A tyrosine ringed by lysines and arginines marks this site on the core-binding (CB) domain-containing protein from bacterium ADurb.Bin236. Nothing here was measured: every structure and every effect on binding is a prediction.

Target sequence: MATKKAKEITFEKAIPAFLKYLTDEGKNERTVAVYGRCLENVATHFGADKPLGKLTPATIGTFFKSDALLKKPNGKAKSEITVTQNKRVFRMMLVWAQEKGYLAEVPLPKSEMKKGRAQEGTDADAGNAADAPQGN

Starting minibinder, 82 residues: SLLDVMKEMVKEGDSDDAYALAVKNPSLMSELKSALKSSSGEEGRKLSSFASWAEDMLKAYADLDRDERREYGLPDPEEASQ

Predicted starting complex, target first:
């Protein structure tokens, strides 16, 4: 192995570490609690003992199409607002994990990494001249 | 009224749909909180619990949006300048 492998961490260890990181940065305690509940649902889907390093764009893509994310326990669809909010929280933890060395890269499908945020947040800044036309 | 629709959603256990309605209609939470000042009993407690939860959800949503804007406002990836 030419390069040291990323540090291993499971969902059950990563979630508390991420939430503590947010608290230490001064994030509002109630906000941190909301993120924690979202991430526990994600961990329930993948398994609390699942290493983050085993996540791939394919396995996350499958989760994003799954009833675990898209449906309420009664079988009815969650609102798109809630689905999007949950995806964004999960992405935030994955970005944190990469920055802390638990992931070599953020394992989201490429469309999910650029889609809503790059178009809506980045367009106000002309400095992003290498911005590709939307993925069509 | 939209407030009555929201209250019924909460009563039926559809807090997710009630939250989505609040996101789409910013004045609705203020209306709910005003109505709660004169409410009591089990319905009042259930609506108060929803209001607290929904406000936490709205704040968390705003914090996500702010953090994501800061993330994309960072220098361009090709900034591997020296």
């Amino acid at each position: 192995m030419a390069t040291k492998k990323a540090k291993e961490i499971t969902f059950e260890k990563a979630i508390p570490a991420f939430l503590k990181y947010l608290t230490d940065e001064g994030k509002n305690e109630r906000t941190v609690a909301v993120y924690g509940r979202c991430l526990e649902n994600v961990a329930t889907h993948f398994g609390a003992d699942k290493p983050l390093g085993k996540l791939t764009p394919a396995t996350i893509g499958t989760f994003f199409k799954s009833d675990a994310l898209l449906k309420k326990p009664n079988g009815k669809a969650k609102s798109e607002i809630t689905v999007t909010q949950n995806k964004r929280v999960f992405r935030m933890m994955l970005v944190w994990a990469q920055e802390k060395g638990y992931l070599a890269e953020v394992p989201l499908p490429k469309s999910e990494m650029k889609k809503g945020r790059a178009q809506e947040g980045t367009d106000a800044d002309a400095g992003n001249a290498a911005d590709a036309p939307q993925g069509n | 009224s939209l407030l009555d629709v929201m209250k019924e959603m909460v009563k039926e256990g559809d807090s997710d749909d009630a939250y989505a309605l609040a996101v789409k209609n910013p004045s609705l939470m203020s209306e709910l909180k005003s109505a709660l000042k004169s409410s009591s009993g089990e319905e009042g407690r259930k609506l108060s619990s929803f209001a607290s939860w929904a406000e936490d959800m709205l704040k968390a949503y705003a914090d996500l949006d702010r953090d994501e804007r800061r993330e994309y406002g960072l220098p361009d990836p090709e900034e591997a300048s020296q």

The starting binder set helix 2 against target I81 and its neighbors, while helix 4 ran past target Y35 and offered acidic side chains to K27, R30, R88 and R91. Each variant was built on and compared with the template, the best design so far, which changed only where stated.

In the D16M variant, the predicted interaction with the target was greatly weakened. Binder D16, in helix 2, had hydrogen-bonded to target T82 and the backbone of S79. With methionine there, no reliable pose emerged, probably because a thioether is a poor substitute for a carboxylate in such bonds.

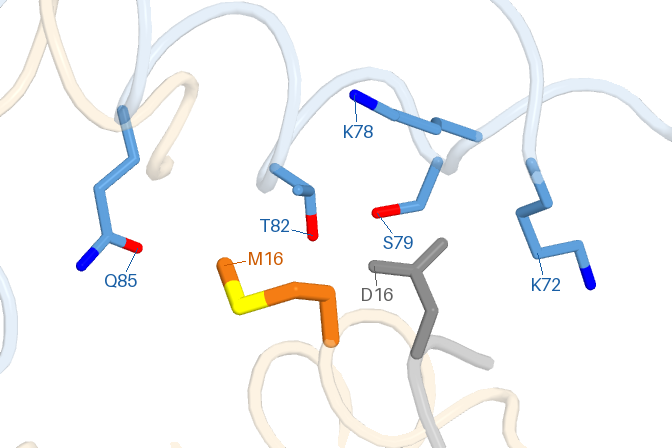
D16M on the template's pose near target K72, S79 and T82, with the old side chain gray, the new one orange and target residues blue. The close-ups each come from a single predicted structure, whose polar contacts are dashed; the text counts only contacts that most of the models share.

K59H was evaluated next, and was predicted to bind about as tightly as the template. The helix 4 lysine had rested against target N28, whereas histidine only grazed T31, and binder L64 lost its backbone hydrogen bond to target Y35. Neither lost contact appeared essential, and the lysine was kept.

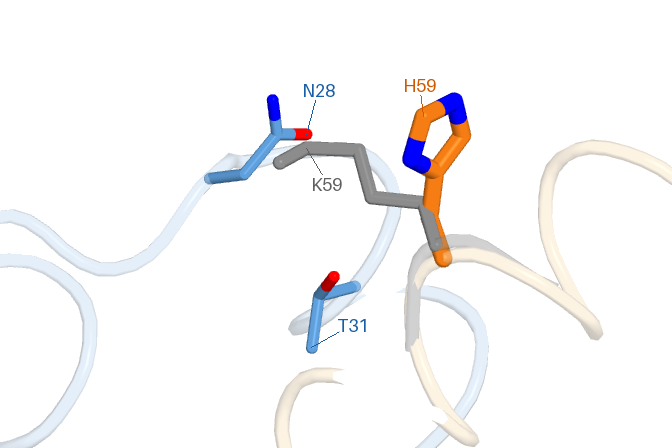
K59H beside target N28 and T31.

With A60V, L64A and E79D together, the modelled complex strengthened, and this variant became the template. In helix 4, V60 kept alanine's packing against target T31, V34 and Y35 and added R30, but lost the backbone hydrogen bond to Y35. Binder L64 had reached target Y35, R88, V89 and M92, whereas A64 touched only Y35. Loop position 79 made no lasting contact with either residue. The binder shifted, and its Y19 traded a hydrogen bond to target Q85 for packing on I81. Less bulk at 64 may have let helix 4 settle differently, but no replacement was tested alone.

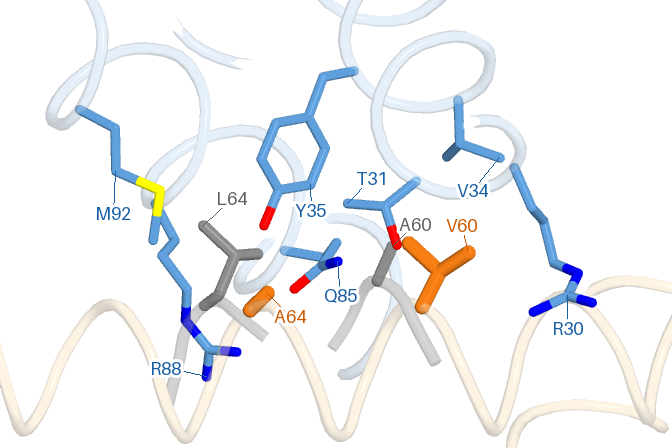
A60V and L64A among target R30, V34, Y35, R88 and M92.

Under Y61M, the predicted interface became weaker. The helix 4 tyrosine had packed against target I81, while methionine merely brushed I81, Q85 and R88. A broad, rigid ring probably covered this surface better than a flexible chain.

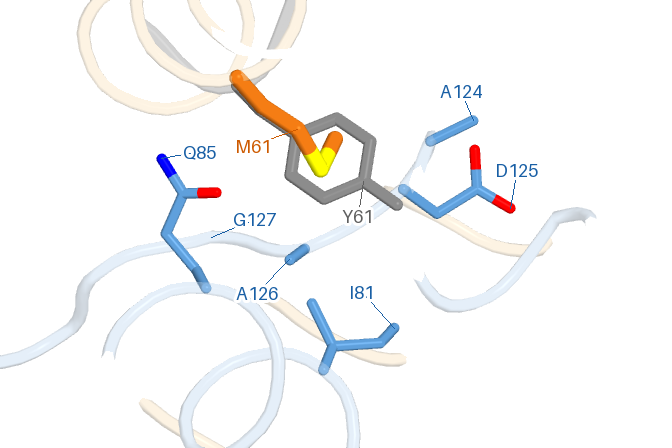
Y61M near target I81 and Q85, with the template laid onto the variant's pose.

E68L was flagged as probably binding far more loosely than the template. Binder E68, in helix 4, had lain against target R88 and formed a salt bridge with it. Leucine cannot pair with that charge, which may explain why the variant had no dependable placement.

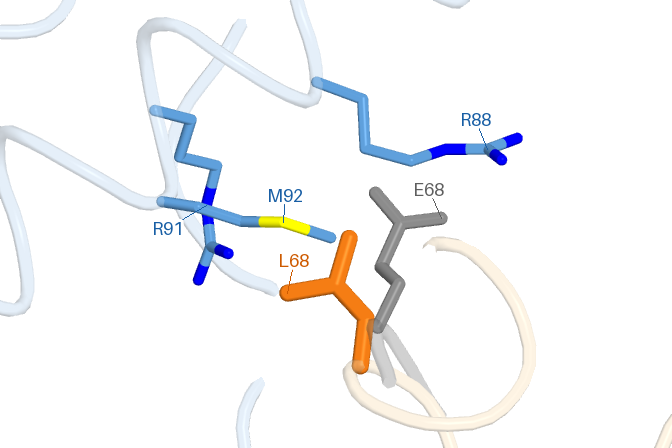
E68L on the template's pose near target R88, R91 and M92.

Combining D17L, K59E and E68K seemed to hurt predicted binding badly, and left the pose uncertain. Binder D17, in helix 2, had only skimmed target K72 and S79, and K59 had sat against the like-charged R30, where glutamate might have been welcome. Lysine at 68, however, replaced the partner of target R88 with a positive charge. Given E68L, that was the likeliest cause, though the other replacements could have contributed.

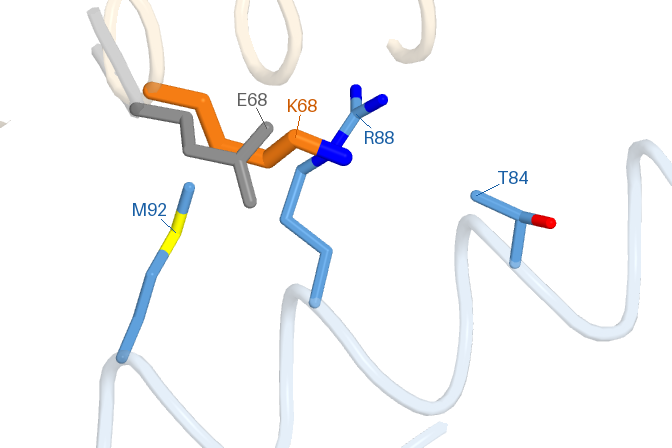
E68K on the template's pose near target T84, R88 and M92.

In the Y19F variant, the computed interaction was weakened. Both rings packed on target I81 from helix 2, but the binder shifted and its K59 moved away from target R30. The contacts did not explain the decline, since the missing hydroxyl had no steady hydrogen bond to the target in this template.

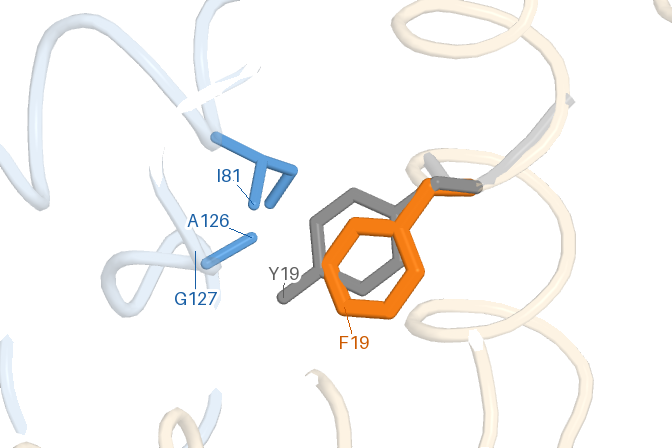
Y19F beside target I81, with the template laid onto the variant's pose.

D16W, D17E and M57Y were evaluated together and gave a much looser predicted binder, with no settled pose. Tryptophan removed the carboxylate that had bonded to target S79 and T82. Glutamate lengthened the lightly engaged side chain at 17, and tyrosine put a ring where M57, in helix 4, had met target V34. Losing D16 could alone have accounted for the result, as D16M suggested.

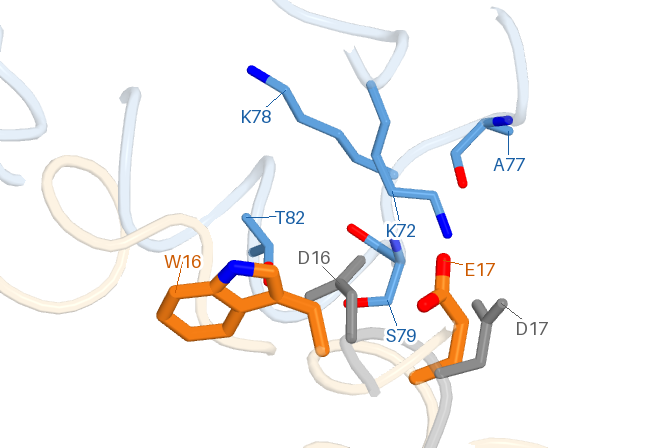
D16W and D17E on the template's pose near target K72, S79 and T82.

Owing to V23L, K59R and D67T, the modelled complex weakened sharply. In helix 2, L23 still packed on target I81. In helix 4, R59 left target R30 and hardly reached N28 and T31, while T67 touched M92 in place of aspartate's salt bridge to K27. As the binder moved, its D63 took over K27 but lost its hydrogen bond to T31. New hydrogen bonds from binder Y19 to target Q85 and binder S52 to target R30 evidently did not compensate, and no single cause could be assigned.

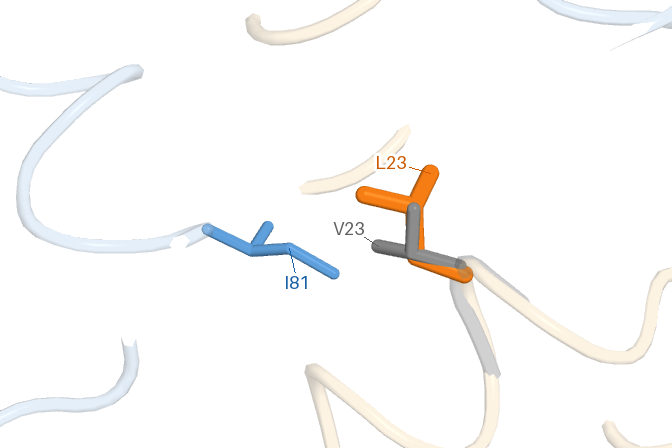
V23L beside target I81, with the template laid onto the variant's pose.

Under D63R, the predicted interface became far weaker, and the binder could not be placed with confidence. This helix 4 aspartate had hydrogen-bonded to target T31. Arginine probably failed to reproduce that short-range bond while bringing positive charge near target K27 and R30.

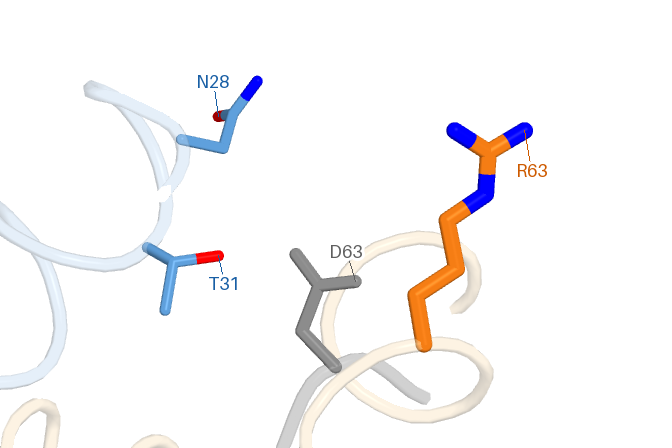
D63R on the template's pose near target N28 and T31.

The set D16E, E71D and Y72K was flagged as probably binding much more loosely than the template. E16 lay against target K72 instead of bonding to S79 and T82. In helix 4, the shorter D71 scarcely reached target R91, losing glutamate's salt bridge and its packing on V95, and binder K72 made no stable contact where tyrosine had met target K114. The pose shifted too. Both acidic replacements preserved charge, which suggested that reach also mattered, although their effects were not separated.

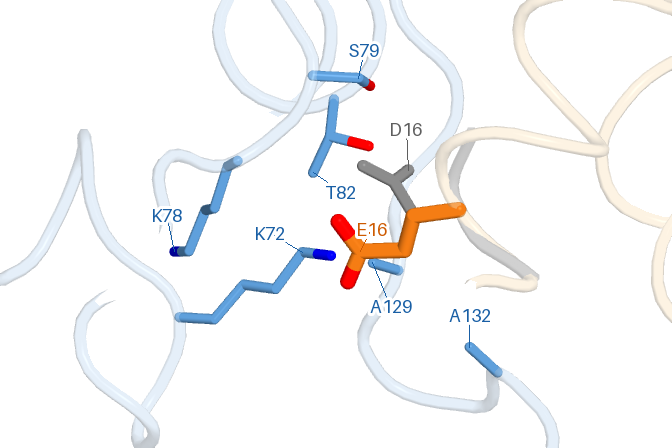
D16E near target K72, S79 and T82, with the template laid onto the variant's pose.

K24V, E68Q and Y72M together appeared very harmful to predicted binding, and no convincing pose remained. Binder K24, in helix 2, had packed on target I81, and Y72 on target K114. Glutamine kept the size of E68 without the charge for target R88, consistent with a need for an acid there, though the other replacements clouded that inference.

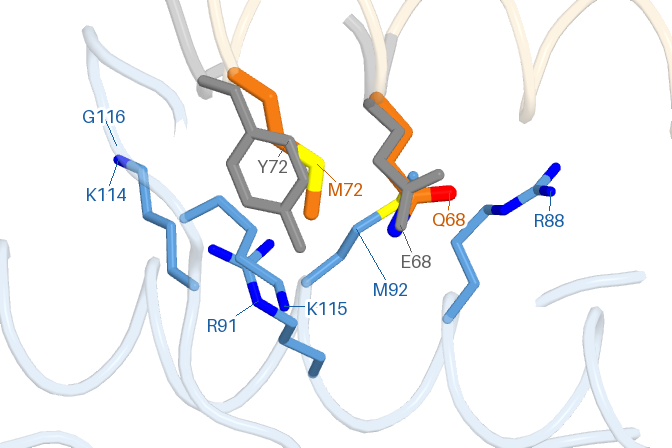
E68Q and Y72M on the template's pose near target R88, R91 and K114.

In the variant carrying D56E, E68I and E71Q, the predicted interaction was severely weakened and the pose undetermined. These helix 4 positions had formed salt bridges with target R30, R88 and R91, respectively. The first acid was lengthened and the others neutralized, so lost charge pairing was a plausible explanation.

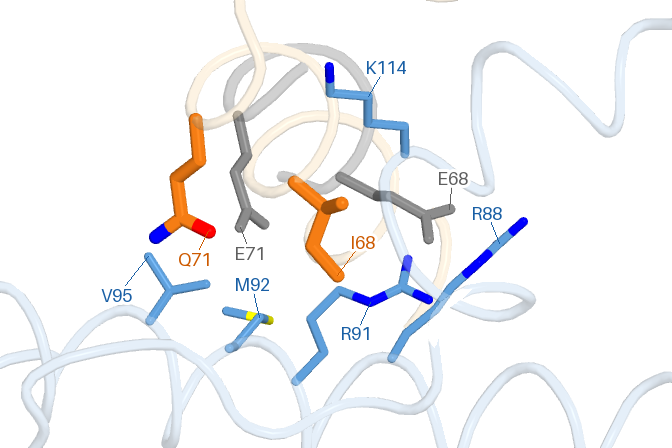
E68I and E71Q near target R88, R91 and V95.

A20N, D67T and Q82R were evaluated as a group and yielded a far looser predicted binder, lacking a trustworthy pose. Asparagine put a larger, polar group where A20, in helix 2, had met target I81, and threonine removed the charge that paired with target K27. Binder Q82, in a loop, had made no steady contact. Either interface replacement might have been responsible.

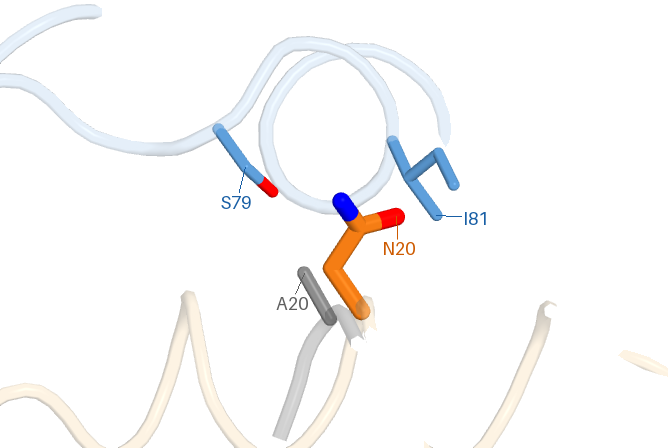
A20N near target S79 and I81.

Owing to V60A, the modelled complex strengthened, and this variant became the template. The restored alanine gave up target R30, kept T31, V34 and Y35, and hydrogen-bonded through its backbone to Q85. In the shifted pose, binder K59 moved from target R30 to N28 and binder Y61 gained Q85, though binder K24 left I81. Valine had therefore probably been a burden carried by the replacements that came with it.

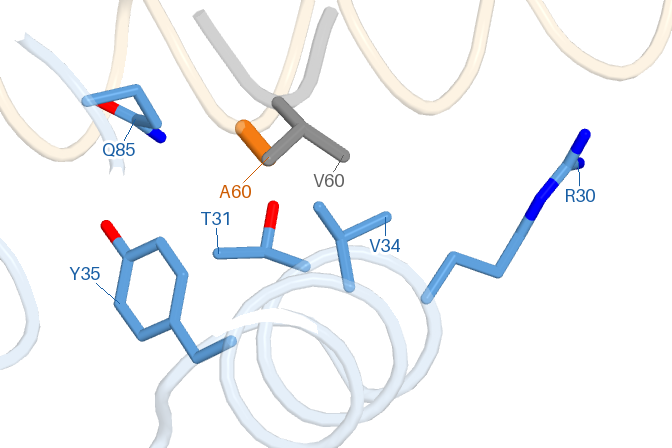
V60A among target R30, T31, V34, Y35 and Q85.

Under D17I, M57F and E71D, the predicted interface became much weaker, with no well-defined pose. Isoleucine removed the salt bridge that binder D17 made to target K72 in this template. Phenylalanine may have crowded target V34, where M57 had packed, while binder E71 had only grazed target R91 and V95. The individual effects remained unresolved.

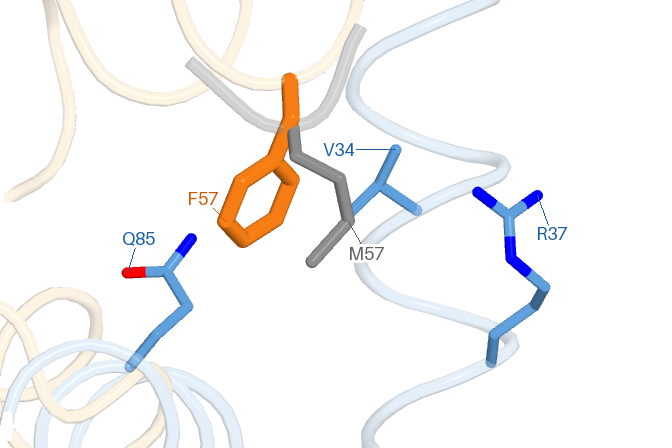
M57F on the template's pose near target V34, R37 and Q85.

The best design overall came from the V60A variant and differed from the start only by L64A and E79D. Its interface was confidently modelled and its predicted binding was far better. Position 64 was the likelier source because it touched the target, but the two replacements were never separated.

Final sequence: SLLDVMKEMVKEGDSDDAYALAVKNPSLMSELKSALKSSSGEEGRKLSSFASWAEDMLKAYADADRDERREYGLPDPEDASQ

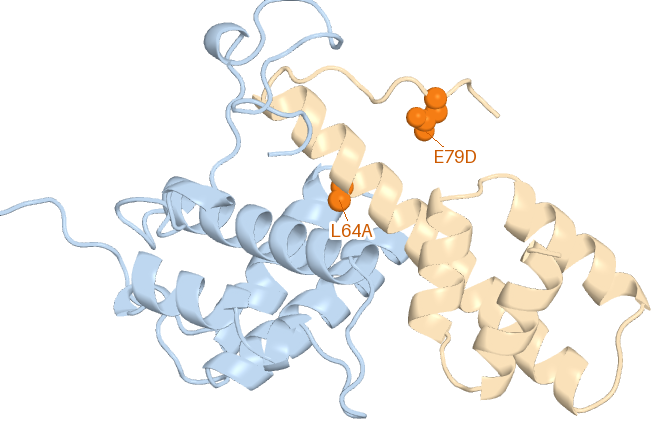
The final complex, with the target pale blue, the binder pale orange and side chains differing from the start as orange spheres.

The predictions favored a binder with short nonpolar side chains near target Y35 and well-placed acids around them. Single replacements most clearly supported aspartate at binder 16 for target S79 and T82, aspartate at 63 for T31, and glutamate at 68 for R88. They also favored tyrosine at 19 and 61 against target I81, and alanine over valine at 60. With less direct evidence, they favored alanine at 64 and 20, methionine at 57 for V34, tyrosine at 72 near R91 and K114, and acids at 17, 56 and 67 for target K72, R30 and K27. Position 59 tolerated histidine. The changes to avoid were neutralizing or reversing the key acids, assuming that aspartate and glutamate were interchangeable, and adding bulk where helix 4 crossed Y35.